# Side-chain substitutions in a minibinder against a ketosteroid isomerase-related protein

The binder covered a patch of β-strands and neighbouring loops on a ketosteroid isomerase-related protein from Pseudomonadota. The strands presented hydrophobic side chains bordered by charged ones, and the 87-residue minibinder lay across them with its third and fourth helices.

Target sequence: MELMAVAKQLVERVRDGDGTRLLDEIYDEDARSIEAWSPEGQDRETRGLDALRGKHAWWDEHMETHAMEVEGPFPHGRDKFALIYQVDATDRSNDQRFQMREVAVYTVADGKITREEFFYDRPG

Starting binder: MEEEIRRVMERMSPEERRIMREYLEAIERIERELPAGELSERERGILSSILSIMSQALEDYVRGEGSMRLIAVYMEIYRRAMRRLSR

All structures and binding effects here were computed predictions, not measurements. Each variant made one substitution in the binder and was compared with the baseline, the best design up to that point.

## R42F

Binder Arg42, in helix 3, hydrogen-bonded to the backbone of target Ser38. With phenylalanine there, the variant underperformed in silico. The ring packed against target Trp37 and Arg44, but it could not donate a hydrogen bond, and the new packing apparently did not make up for that.

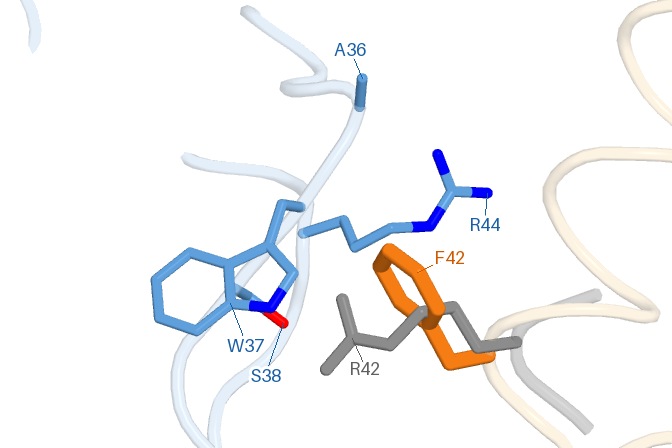
R42F near target Trp37, Ser38 and Arg44, with the old side chain gray, the new one orange and target residues blue. Throughout, dashed lines are the polar contacts of just the one model drawn; the text goes by what most predictions agree on, which may be fewer bonds.

## Q56M

Gln56, in binder helix 3, hydrogen-bonded to target Lys80. Methionine was predicted to boost binding, and this variant became the baseline. Met56 lay against target His76, Gly77 and Lys80, while binder Asp60 gained a hydrogen bond to that histidine. A nonpolar side chain may have suited this spot because it costs less to shield from water than an amide.

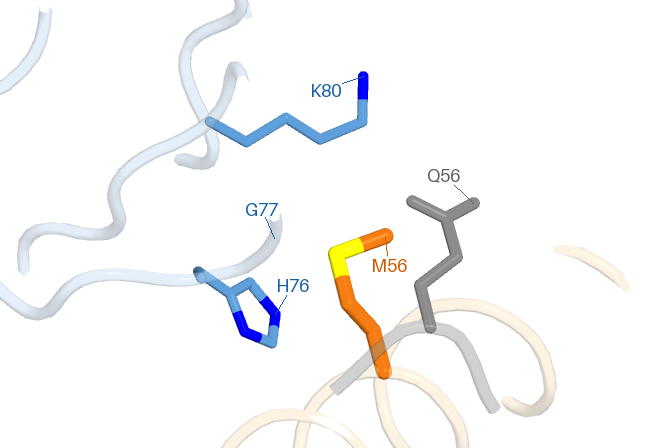
Q56M beside target His76, Gly77 and Lys80.

## L70S

Binder Leu70, in helix 4, nestled among target Phe74, His76, Ala82 and Ile84. Changing it to serine made the modelled interface deteriorate sharply, and the binder could no longer be placed reliably. A small polar residue probably left this largely hydrophobic patch uncovered.

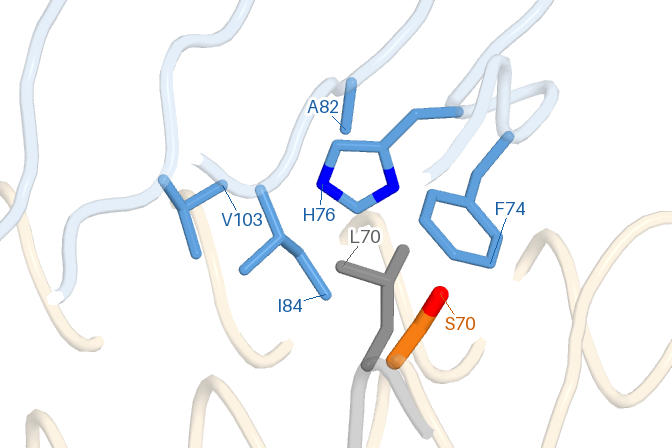
L70S laid onto the earlier design's pose, with target Phe74, His76, Ala82 and Ile84.

## Y74H

Tyr74, in binder helix 4, hydrogen-bonded to target His76 and packed against both it and Val103. The histidine variant underperformed in silico. Its shorter ring only grazed those target residues and the hydrogen bond disappeared, suggesting that tyrosine's reach and hydroxyl were useful.

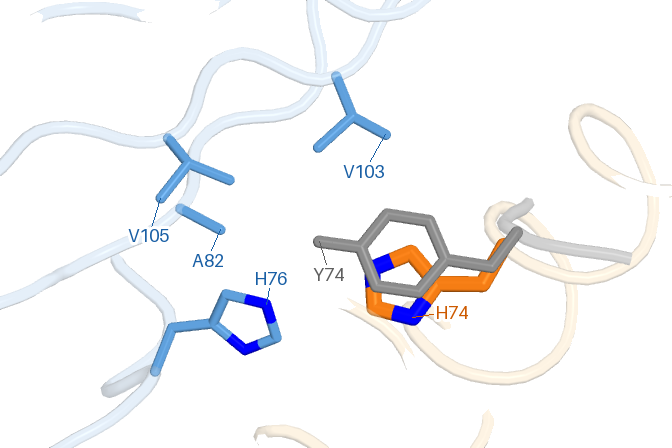
Y74H with target His76, Ala82, Val103 and Val105.

## I53F

Binder Ile53, in helix 3, rested on target Phe119. Phenylalanine was predicted to diminish binding. The ring touched target Lys80, Val105 and Glu117 as well as Phe119, but binder Asp60 lost its hydrogen bonds to target His76 and Gly77. The extra bulk may have shifted the helix, so a gain in local contact came at a cost further along.

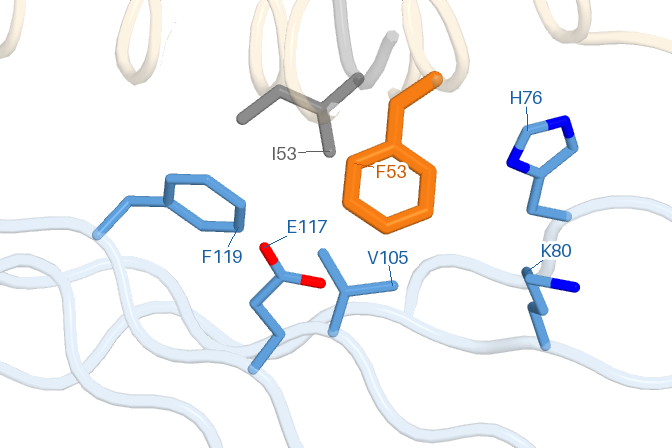
I53F among target Lys80, Val105, Glu117 and Phe119.

## R80K

Arg80, in binder helix 4, lay against target Asp121. Lysine left the modelled interface about as good as before, and the baseline stayed. It made the same contact, so either long, positive side chain seemed acceptable beside this acidic residue.

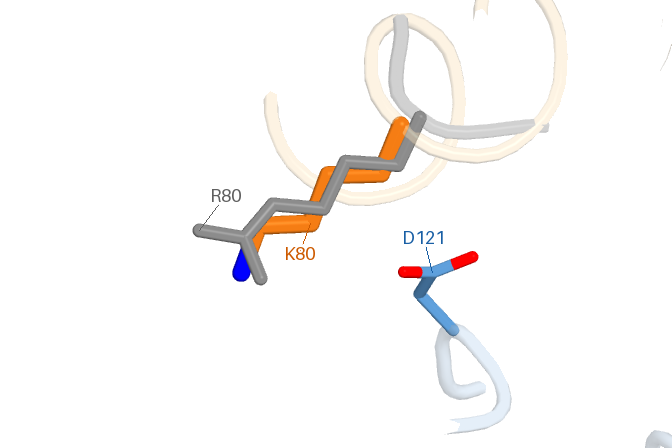
R80K next to target Asp121.

## Y74R

Binder Tyr74, the partner of target His76 and Val103, was next changed to arginine. The variant underperformed badly in silico and yielded no trustworthy binding pose. A flexible, charged side chain was probably a poor stand-in for an aromatic ring beside the target's valines.

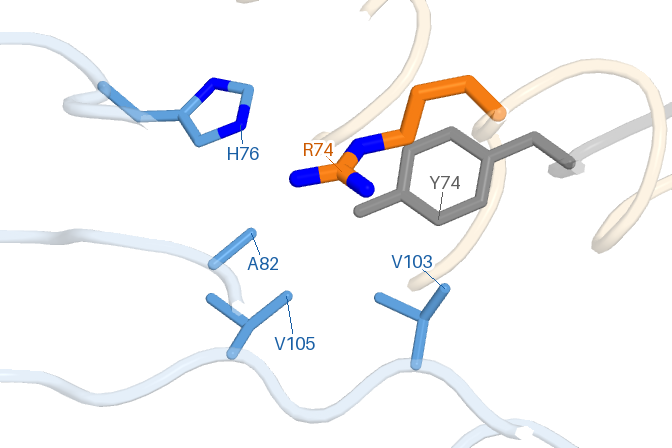
Y74R with target His76, Ala82, Val103 and Val105.

## L70Y

Tyrosine replaced binder Leu70 at its site among target Phe74, His76, Ala82 and Ile84. Predicted binding diminished greatly, and the binder's placement became uncertain. Taken with the serine result, this suggested a snug site, with tyrosine too bulky and serine too small and polar.

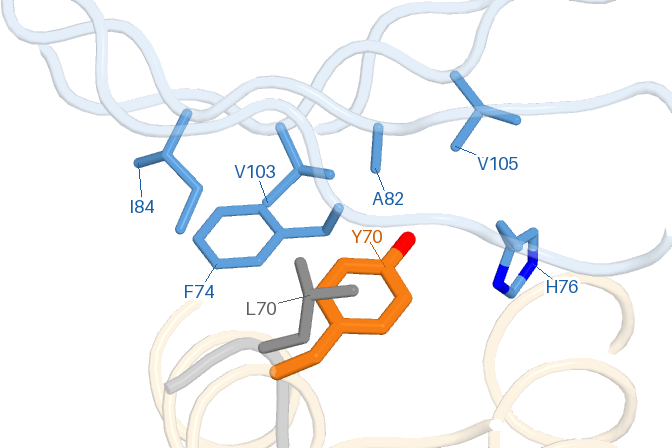
L70Y with target Phe74, His76, Ala82 and Ile84.

## M56A

Binder Met56, which packed against target His76, Gly77 and Lys80, was shortened to alanine. The variant performed about level with the baseline in silico and was not carried forward. Ala56 hardly reached target His76, while binder Ile46, Ile50 and Leu85 picked up contacts elsewhere. Methionine's packing therefore looked dispensable, and the earlier gain may have owed more to removing glutamine.

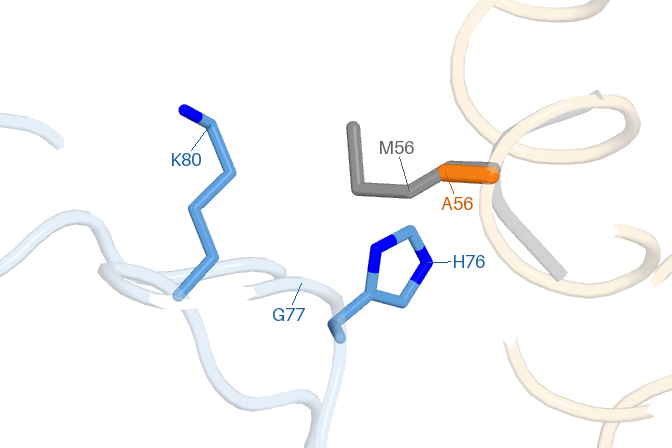
M56A beside target His76, Gly77 and Lys80.

## Y61A

Tyr61, in binder helix 3, had no lasting contact with the target. With alanine in its place the modelled interface improved, giving a new baseline that also kept Q56M. Ala61 made no steady contact either, although the backbone of binder Gly45 gained a hydrogen bond to target Arg44. The effect was presumably indirect, perhaps through how the helices settled, and the contacts did not establish a cause.

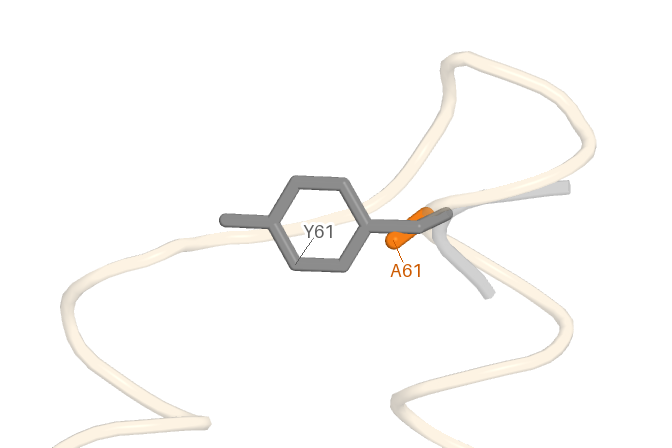
Y61A, with no target residue close enough to be drawn.

## Y74E

Binder Tyr74, still engaging target His76 and Val103, was changed to glutamate. This was predicted to diminish binding. Glu74 touched target Phe119 instead, and binder Ile77 lost its packing against target Val103. Like histidine and arginine, glutamate apparently could not supply tyrosine's combination of a broad ring and a well-placed hydroxyl.

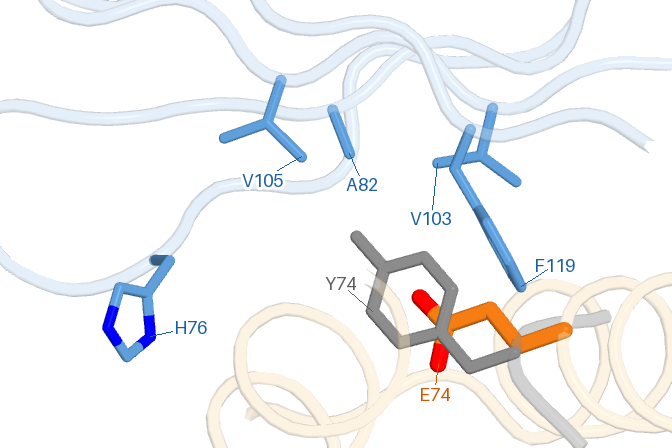
Y74E with target His76, Val103, Val105 and Phe119.

## D60G

Asp60, in binder helix 3, hydrogen-bonded to target His76 and the backbone of Gly77. The modelled interface deteriorated when it became glycine. Position 60 no longer held any steady contact, and the bond from binder Gly45 to target Arg44 also went. Losing the carboxylate was the likely cause, though glycine's tendency to loosen helices may have contributed.

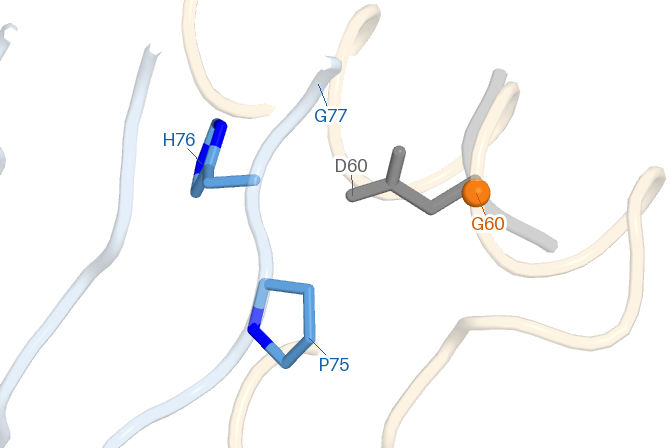
D60G near target Pro75, His76 and Gly77.

## V73A

Binder Val73, in helix 4, packed against target Ile84. Alanine made little difference to predicted binding, so valine was retained. The smaller side chain still reached target Ile84, and binder Arg69 now touched it too, which may explain the tolerance.

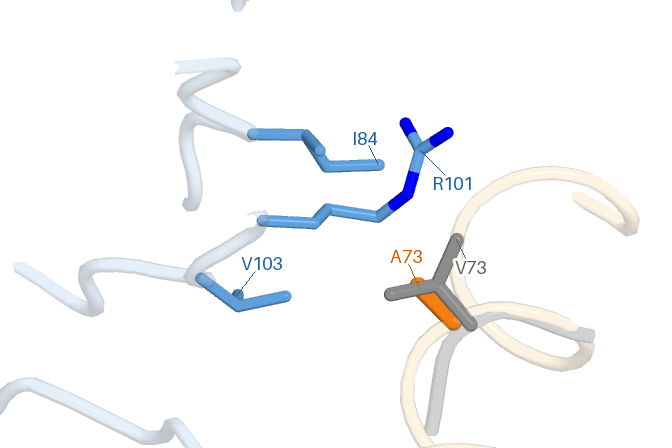
V73A with target Ile84, Arg101 and Val103.

## E76D

Glu76, in binder helix 4, formed a salt bridge with target Arg101. The aspartate variant outperformed the baseline in silico and replaced it, adding E76D to Q56M and Y61A. The shorter side chain lost the bridge and had no regular target partner, but binder Arg69 gained packing against target Glu71, and binder Ala81 against target Trp37. Exposed salt bridges often contribute little because water competes for both charges, and giving this one up may have let the helix seat better.

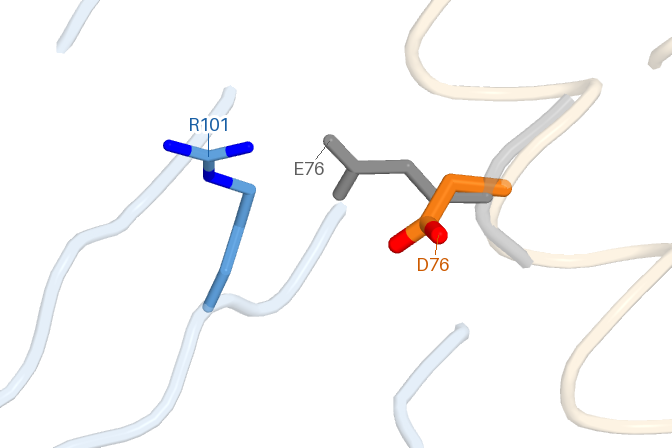
E76D near target Arg101.

## A81W

Binder Ala81, in helix 4, touched target Trp37. Tryptophan at this position underperformed in silico. It packed against target Trp37, Asp121 and Arg122 and hydrogen-bonded to the backbone of Tyr120. However, binder Gly45, Ile46 and Ile50 all lost contacts, suggesting that the large ring pushed part of helix 3 away from the target.

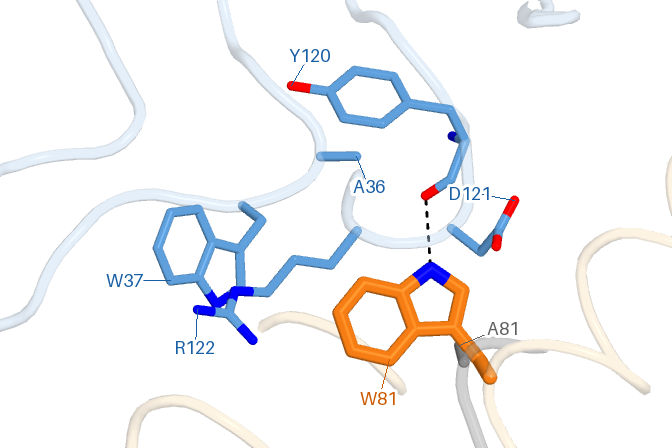
A81W among target Trp37, Tyr120, Asp121 and Arg122.

## R69F

Arg69, in binder helix 4, packed against target Glu71 and Phe74 and formed a salt bridge with the glutamate. With phenylalanine, the modelled interface deteriorated severely. The ring kept both packing partners and reached target Ile84, but the bridge was gone and binder Leu70 lost its own contact with Ile84. Phenylalanine may have both left the acid unpaired and crowded a sensitive neighbour.

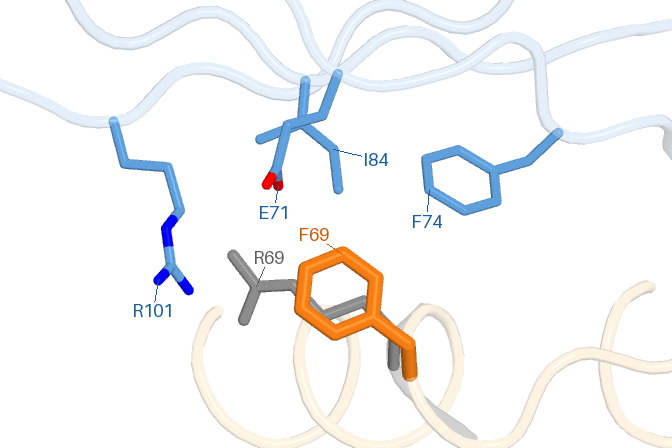
R69F with target Glu71, Phe74, Ile84 and Arg101.

## I46D

Binder Ile46, in helix 3, lay against target Trp37 and Arg44. Aspartate was predicted to diminish binding substantially. It formed a salt bridge with target Arg44, but the packing against Trp37 vanished, as did the hydrogen bonds from binder Gly45 and Ser49 to that arginine. The new charge pair was apparently poor compensation for the nonpolar cover and the surrounding bonds.

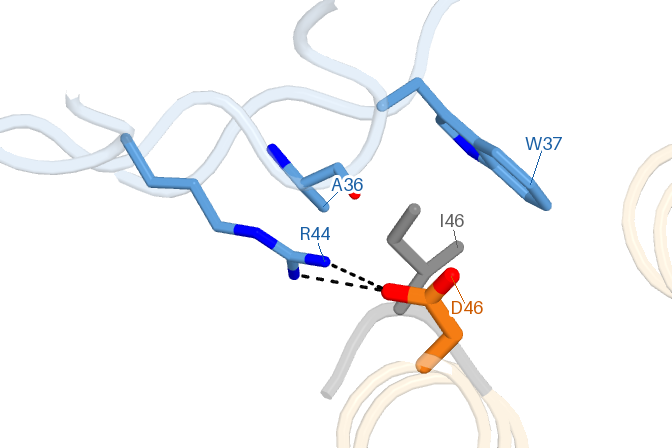
I46D beside target Ala36, Trp37 and Arg44.

## The resulting design

The best design overall carried Q56M, Y61A and E76D. It far outperformed the starting binder in silico, and its interface was predicted with confidence.

Final binder: MEEEIRRVMERMSPEERRIMREYLEAIERIERELPAGELSERERGILSSILSIMSMALEDAVRGEGSMRLIAVYMDIYRRAMRRLSR

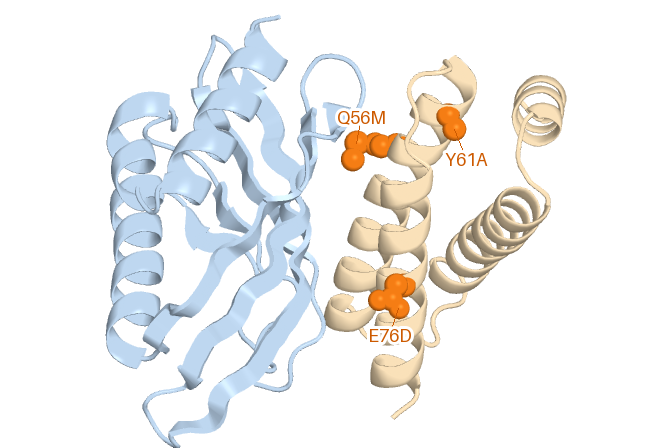
The final complex, with the target pale blue, the binder pale orange and the side chains that differ from the start as orange spheres.

## What the predictions favored against this target

The predictions favored closely fitted hydrophobic side chains over the target's strands. Binder Leu70 covered target Phe74, Ala82 and Ile84, and tolerated neither serine nor tyrosine. Tyr74 bettered all its tested replacements against target His76. Binder Ile50, Ile53 and Ile77 gathered on target Phe119, though only position 53 was varied. At the target's Trp37 loop, isoleucine was preferred at binder position 46 and alanine at 81.

Around this core, the favored polar residues were binder Arg69 against target Glu71, Asp60 against target His76, and Arg42 against the backbone of target Ser38. There was more latitude at binder position 80 (arginine or lysine), 73 (valine or alanine) and 56 (methionine or alanine). Shorter side chains were preferred at 61 and 76, where neither kept a steady target contact.

The changes to avoid, by these predictions, were large aromatic rings at binder positions 42, 53, 69, 70 and 81, and charges at 46 and 74. Additional contacts at one residue were no guarantee of a better modelled interface, especially when established contacts elsewhere were lost.